Client: The target is 3-hydroxylacyl-ACP dehydratase: MNFHLVDRIDLIEPRRRVLACKLTSFAEQYWRDDGRGVEMPPALVLEALCQAGNWLVLASTGLSRSAALLSVDRTRFGAPVRPGDVLVLDGVVESFGADTAAISGTVRVDGQEVLAADTILCALIPSEELDDPAALGCRLEALTGGAR

My starting minibinder is: MEPKFVATKEDGIVKVKAADDDVTATVISDDGKEAFAKVYNGKDKYLVTVDEDLNKEVRKIKF

Modelled complex:
């Protein structure tokens, strides 16, 4: 019932930008019927972008800080996400402080924007309080294909 | 343990907030008919969705 929503990280520029993706599969368990087919719940599309942002924060802080979501400003939802779609998760740092970060971002499918968030505000929390620090390094390496 | 939260509808807009002092974030859909909250309970993370009829769905998130 738990799902990871980032399958590959294509780029991390510390304190600046993340580019990542989520490969959706019909076999996943979150699809909802909207009367016109099945769609990925928009909340999970946003969560995928937030998880990419958390990887950016982790990589930017040597895995010492995780991002806890505080707010999202002006979320815009576009076309529905269907099974087999590949989400391109693009997050850009607007500000990066000691205790908070603000990230704007988009999610695209085949070049079409399906979600945009103007400001994802997060608190920077010691990573051992929010995540499993023993797993973070191996997981980041797997997502980036071994490049650091 | 599942999080506790309060869902309300004000002027046709669905809202959701954690019932306790837990850290949360709330996002409202463009049409105001759906609200999302992310709730943290230690290392456990939950995504709560509330629709226009105040029906609730809670998903445990893994990172």
């Amino acid at each position: 019932m738990n799902f990871h929503l980032v399958d590959r990280i294509d780029l991390i520029e510390p304190r600046r930008r993340v580019l990542a993706c989520k490969l959706t599969s019909f076999a996943e368990q979150y699809w909802r019927d909207d009367g016109r087919g099945v769609e990925m719940p928009p909340a999970l599309v946003l969560e995928a972008l937030c998880q990419a942002g958390n990887w950016l924060v982790l990589a930017s802080t040597g895995l010492s800080r995780s991002a806890a979501l505080l707010s999202v400003d002006r979320t815009r939802f576009g076309a529905p996400v269907r099974p087999g779609d590949v989400l391109v998760l693009d997050g850009v740092v607007e500000s990066f402080g000691a205790d908070t970060a603000a990230i704007s971002g988009t999610v695209r499918v085949d070049g079409q924007e399906v979600l945009a968030a103007d400001t994802i505000l997060c608190a920077l929390i010691p990573s051992e309080e929010l995540d499993d620090p023993a797993a973070l390094g191996c997981r980041l390496e797997a997502l980036t294909g071994g490049a650091r | 343990m599942e999080p506790k939260f309060v869902a309300t509808k004000e002027d046709g807009i669905v809202k959701v907030k954690a019932a306790d002092d837990d850290v949360t974030a709330t996002v409202i859909s463009d049409d105001g008919k759906e609200a999302f909250a992310k709730v943290y309970n230690g290392k456990d993370k939950y995504l709560v969705t509330v629709d226009e009829d105040l029906n609730k769905e809670v998903r445990k998130i893994k990172f």

Consultant: All structures here are computed rather than measured, as is whether a change raises, lowers or preserves binding.

Client: Is the p.Val27Leu + p.Tyr40Arg + p.Arg59Ser variant predicted to bind more strongly? Binder Val27 touches target Leu46, Val72 and Thr75; Tyr40 meets target Ala68 and Leu69; Arg59 meets target Phe3, Pro41 and Leu44.

Consultant: No, it appears to bind far more weakly, and no reliable pose emerges. Losing Tyr40's ring and Arg59's long chain may strip nonpolar contact, but the changes cannot be separated.

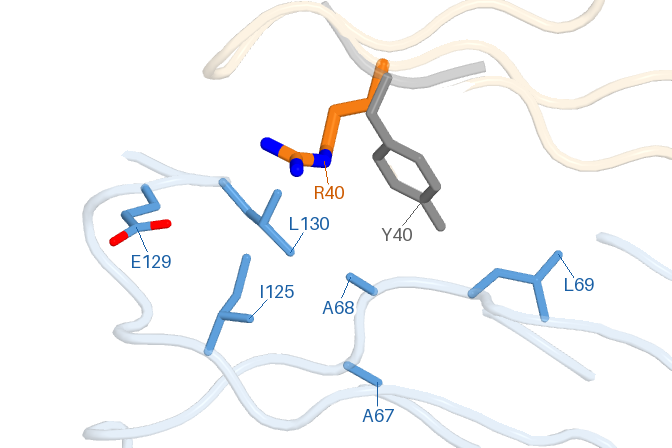
p.Tyr40Arg near target Ala68, Leu69 and Leu130, with the old side chain gray, the new orange and target residues blue. The close-ups each come from a single predicted structure, whose polar contacts are dashed; the text counts only contacts that most of the models share.

Client: Could p.Lys43Trp + p.Ile61Lys weaken the interaction? Lys43 lies against target Leu130 and Asp131, and Ile61 against target Glu47.

Consultant: Yes, the prediction is weaker binding. Trp43 reaches additional target residues, but Lys61 moves to target Phe3 and His4, and binder Phe36 loses target Pro42 and Phe77. That disturbed packing may outweigh the gains.

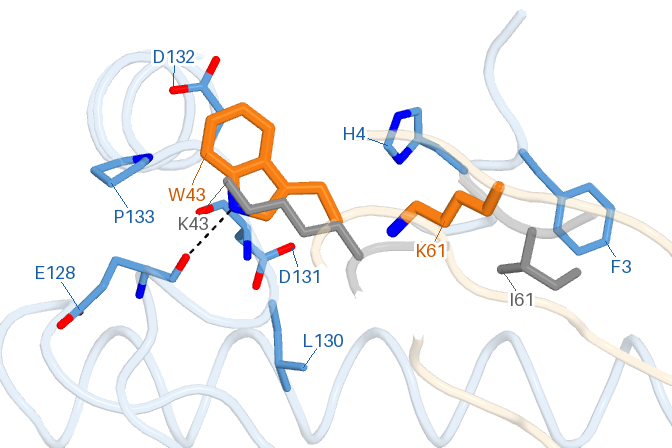
p.Lys43Trp + p.Ile61Lys with target Phe3, His4, Glu128 and Leu130 through Pro133.

Client: With p.Arg59Phe + p.Phe63Leu, does the binder still hold on as well? Arg59 has the neighbours I mentioned, and terminal Phe63 touches target Gln51, Asn54, Trp55, Leu58, Asp131 and Leu136.

Consultant: Yes, and even better by prediction, so this becomes the baseline. Phe59 adds target Tyr30, plausibly suiting that nonpolar patch better than a charge does. Leu63 keeps target Gln51, Asn54 and Trp55 while its backbone hydrogen-bonds to target His4 and Arg139. Binder residues 60 and 62 also pair with target Phe3's backbone.

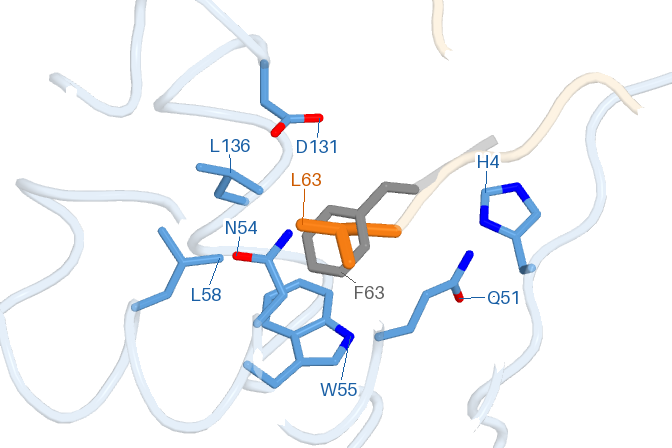
p.Phe63Leu with target His4, Gln51, Asn54 and Trp55.

Client: Should I expect p.Phe36Met + p.Lys38Glu + p.Leu63Met to boost binding? Phe36 touches target Ala43 and Phe77, Lys38 forms a salt bridge with target Glu47, and Leu63 sits as you describe.

Consultant: No, expect a decline. Both methionines retain the old contacts, but Glu38 puts a negative charge beside target Glu47, making repulsion the likeliest cause.

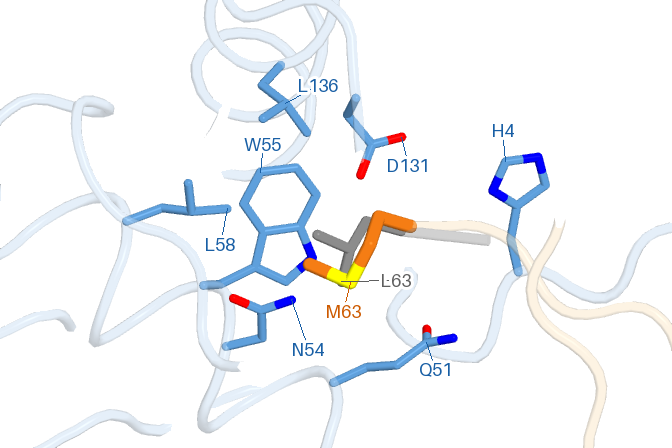
p.Leu63Met with target His4, Gln51, Asn54 and Trp55.

Client: I'm worried p.Val39Ile + p.Ile61Val might wreck binding. Should I be? Val39 has no stable target contact, and Ile61 touches target Glu47.

Consultant: No, the pair is predicted to enhance it and joins the baseline. Ile39 still lacks steady contact, Val61 keeps target Glu47, and binder Lys43 gains a hydrogen bond to target Glu128's backbone. Other contacts disappear, so the cause is unclear.

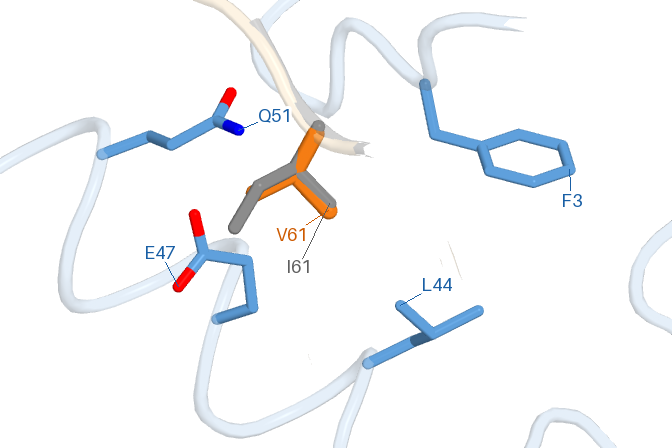
p.Ile61Val with target Phe3, Leu44, Glu47 and Gln51.

Client: How would binding shift with p.Asp30Leu + p.Phe36Asn? Asp30 grazes target Thr75 and Arg76, while Phe36 rests against target Pro42, Ala43 and Phe77.

Consultant: It is predicted to weaken sharply, with no dependable pose. Small, polar asparagine probably cannot replace a ring on that hydrophobic surface, though Leu30 may contribute.

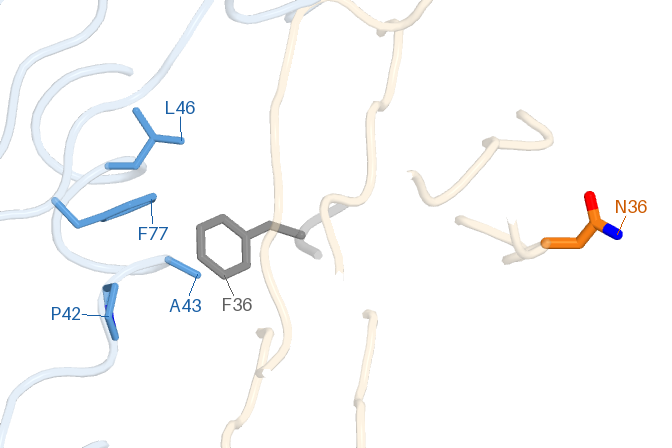
p.Phe36Asn, laid onto the earlier design's pose, with target Pro42, Ala43, Leu46 and Phe77.

Client: Is p.Ala25Asp + p.Ser29Thr + p.Lys45Arg predicted to bind more strongly? Ala25 touches target Leu69 and Leu70, Ser29 touches target Phe77, and Lys45 contacts target Leu130 and pairs with Asp131.

Consultant: Yes, it appears stronger, and all three carry forward. Thr29 and Arg45 keep those partners. Asp25 touches target Ser71 and forms a backbone-to-backbone hydrogen bond with Leu70, while binder Thr24 takes over both leucines. A better-seated loop may explain the gain.

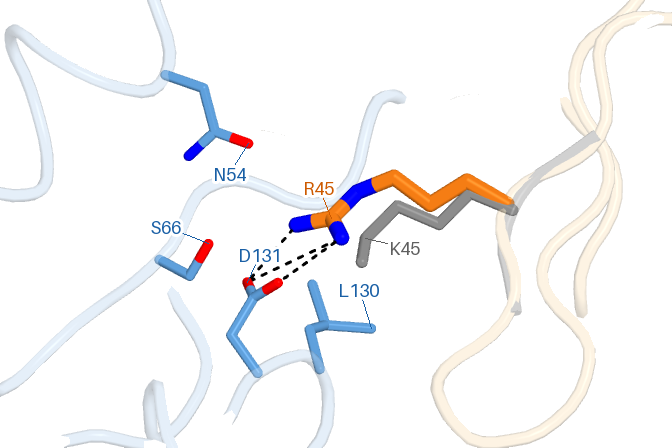
p.Lys45Arg with target Asn54, Ser66, Leu130 and Asp131.

Client: Could p.Glu34Leu + p.Arg45Pro weaken the interaction? Glu34 forms a salt bridge with target Arg32, and Arg45 with target Asp131.

Consultant: Yes, weakening is predicted. Leu34 finds target Pro42, but Pro45 has no lasting contact. Both bridges vanish, and binder Lys62 pairing with target Asp131 apparently cannot compensate. Proline may also distort its strand.

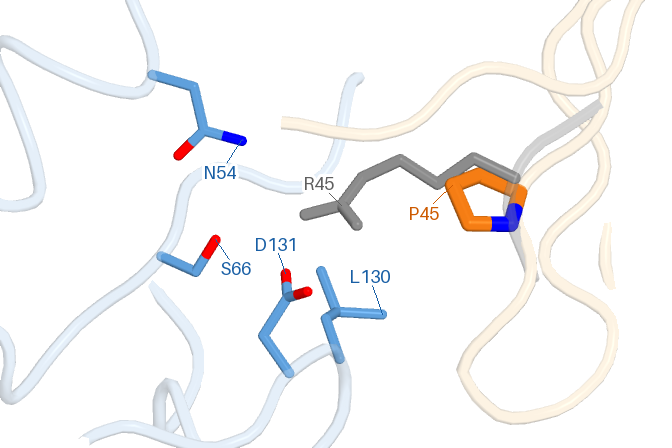
p.Arg45Pro with target Asn54, Ser66, Leu130 and Asp131.

Client: Does p.Ala19Glu + p.Asn41Gln still hold on as well as the baseline? Neither original residue steadily touches the target.

Consultant: Yes, it is modelled to hold even better, and becomes the baseline. Neither new residue makes steady contact either, so the interface offers no explanation.

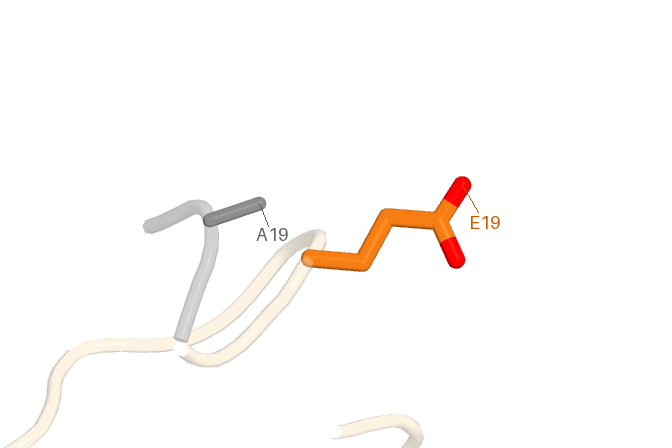
p.Ala19Glu, with no target residue close enough to draw.

Client: Should I expect a boost from p.Lys60Glu + p.Leu63Tyr? Lys60 touches target Asn2 and pairs with Phe3's backbone; Leu63 nestles against target Gln51, Asn54 and Trp55.

Consultant: No, expect a steep decline. Those contacts persist, and Tyr63 adds hydrogen bonds to target Asn54 and Ala67's backbone. However, binder Asp30 loses target Phe77, and binder Thr49 loses target Arg32. Tyrosine's bulk or the charge reversal may shift the binder; local contacts don't explain the drop.

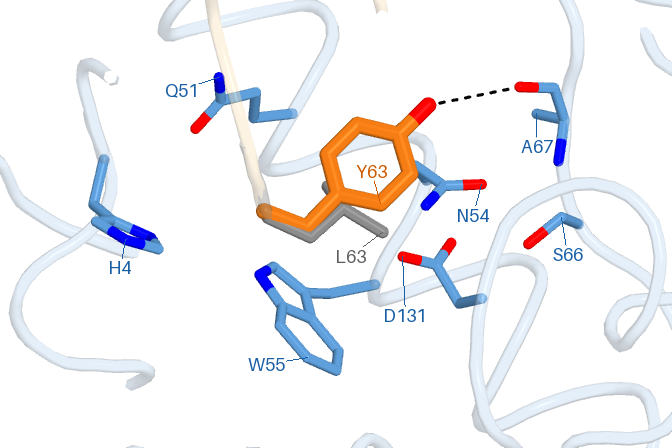
p.Leu63Tyr with target Gln51, Asn54, Trp55 and Ala67.

Client: Should I worry that p.Val27Ala + p.Leu47Ala + p.Glu57Lys might wreck binding? Val27 touches target Leu46; Leu47 covers target Ala43, Leu44 and Glu47; Glu57 pairs with target Arg32.

Consultant: Yes, binding is predicted to worsen greatly. Ala27 hardly reaches target Leu46, Ala47 keeps only target Glu47, and Lys57 cannot form the salt bridge. Lost hydrophobic contact and lost charge pairing could both matter.

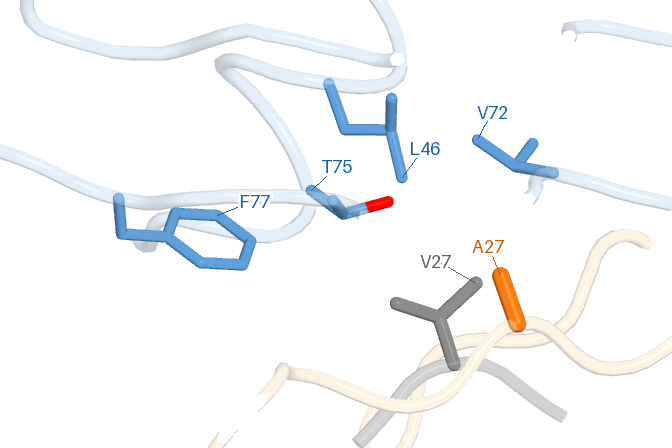
p.Val27Ala with target Leu46, Val72, Thr75 and Phe77.

Client: How would binding shift with p.Glu34Ala + p.Leu47His? Glu34 pairs with target Arg32, and Leu47 again covers target Ala43, Leu44 and Glu47.

Consultant: The prediction is much weaker binding. Ala34 loses the bridge, while His47 hydrogen-bonds to target Glu47 but gives up Leu44. The new bond seems poor compensation, and binder Thr24 and Asp25 also lose their hold on target Leu70.

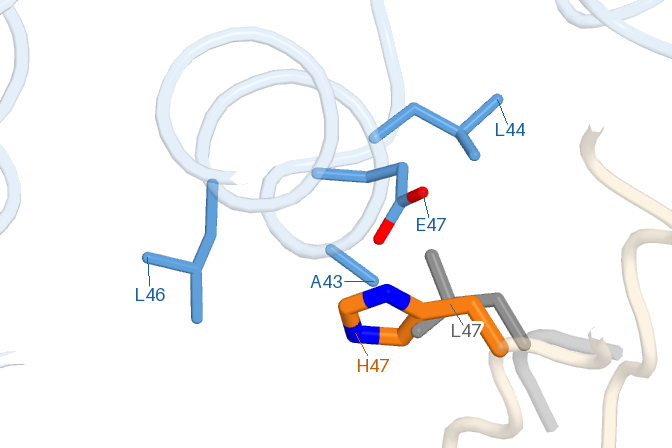
p.Leu47His with target Ala43, Leu44, Leu46 and Glu47.

Client: Is p.Asp25Glu + p.Phe36Glu predicted to bind more strongly? Asp25 meets target Leu70 and Ser71; Phe36 contacts target Pro42, Ala43, Leu46 and Phe77.

Consultant: No, it appears far weaker, and the binder cannot be placed with confidence. Burying a charge in Phe36's hydrophobic site seems a likelier cause than lengthening Asp25.

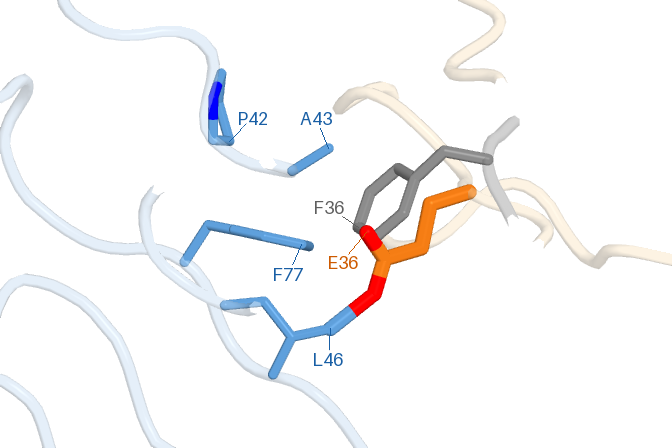
p.Phe36Glu with target Pro42, Ala43, Leu46 and Phe77.

Client: Could p.Lys38Arg + p.Lys60Phe weaken the interaction? Lys38 pairs with target Glu47 and touches Leu69; Lys60 lies along target Asn2 and Phe3.

Consultant: Yes, a large loss is predicted. Arg38 keeps the salt bridge and target Leu69, but Phe60 loses steady contact, including the backbone hydrogen bond. Binder Phe59 also leaves target Tyr30. That suggests this strand comes unseated, although arginine's bulk may contribute.

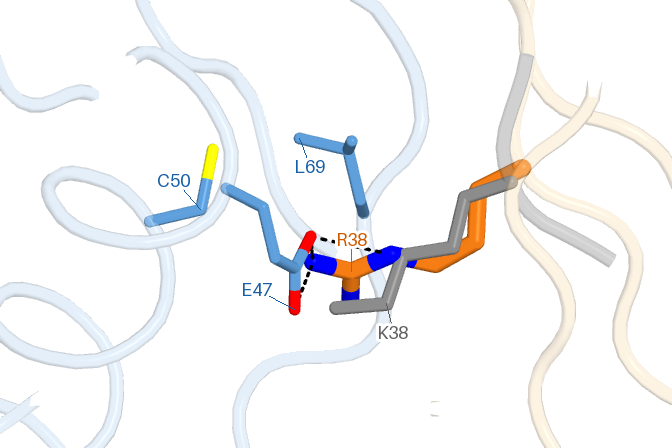
p.Lys38Arg with target Glu47, Cys50 and Leu69.

Client: Does p.Asp30Leu + p.Lys38Asp still hold on as well? Asp30 now hydrogen-bonds to target Phe77's backbone, and Lys38 pairs with target Glu47.

Consultant: No, it is predicted to hold far less well. Leu30 touches target Phe77 without the hydrogen bond, and Asp38 loses the bridge, only brushing target Leu69. As with Glu38, an acid seems ill-suited near target Glu47.

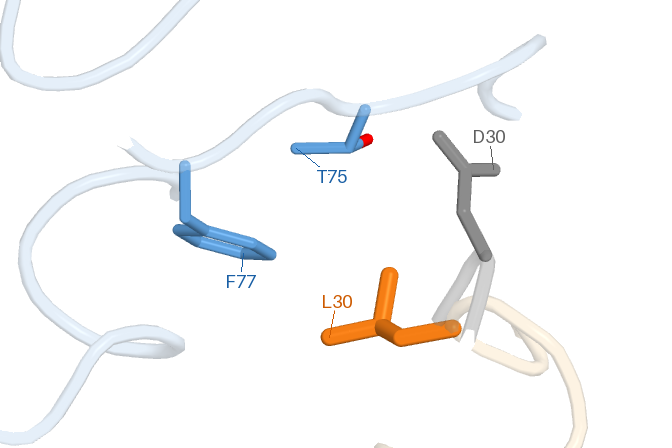
p.Asp30Leu with target Thr75 and Phe77, the old binder laid onto the new pose.

Client: Should I expect p.Phe36Ala + p.Gly42Asn to boost binding? Phe36 sits in its hydrophobic site, and Gly42 skims target Glu129 and Leu130.

Consultant: No, expect a severe decline. Ala36 only grazes target Ala43, Asn42 makes no stable contact, and backbone hydrogen bonds to target Leu70 and Phe77 disappear. Emptying Phe36's site probably loosens its surroundings.

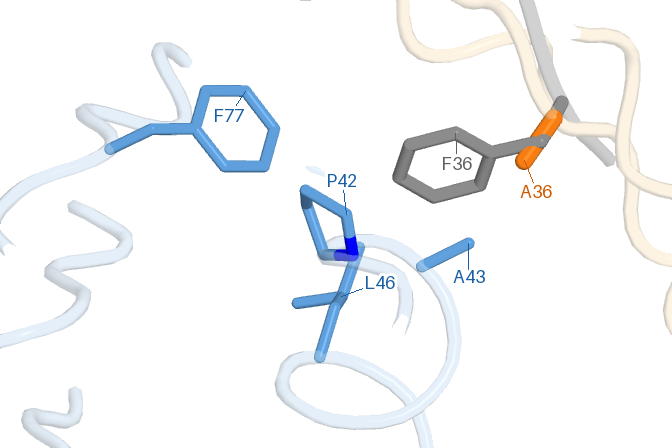
p.Phe36Ala with target Pro42, Ala43, Leu46 and Phe77.

Client: Which design comes out best?

Consultant: The baseline carrying p.Ala19Glu + p.Ala25Asp + p.Ser29Thr + p.Val39Ile + p.Asn41Gln + p.Lys45Arg + p.Arg59Phe + p.Ile61Val + p.Phe63Leu. It is predicted to bind far better than the start, with a confidently modelled interface.

Its sequence is: MEPKFVATKEDGIVKVKAEDDDVTDTVITDDGKEAFAKIYQGKDRYLVTVDEDLNKEVFKVKL

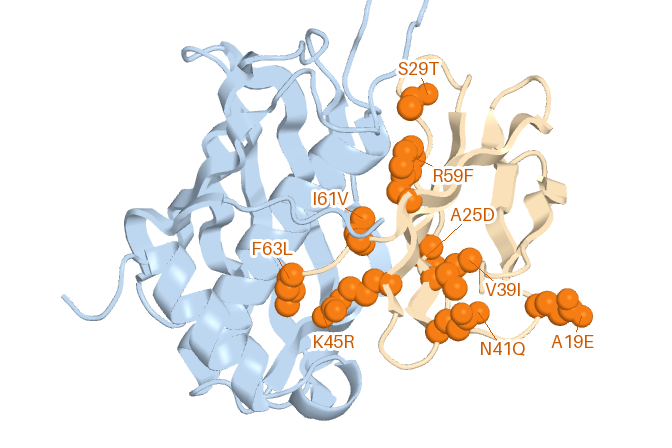
The final complex, target pale blue and binder pale orange, with side chains that differ from the start as orange spheres.

Client: What does this target want from a binder?

Consultant: Changes always come in groups here, so individual preferences are inferences. The predictions favor a hydrophobic centre on the binder: Phe36, Val27 and Leu47 against target Pro42, Ala43, Leu44, Leu46 and Phe77, with Phe59 beside target Phe3 and Tyr30. At the tail, they favor leucine at 63 against target Trp55.

Around that centre they favor complementary charges: Lys38 for target Glu47, Arg45 for target Asp131, and Glu34 and Glu57 for target Arg32. Hydrogen bonds to the target's backbone, from binder Asp25, Asp30, Tyr40, Lys60 and Lys62, appear to secure the edges.

They disfavor small or polar residues at 36 and 47, acids at 38, proline at 45, replacing Lys60, and new contacts gained at the expense of the existing packing.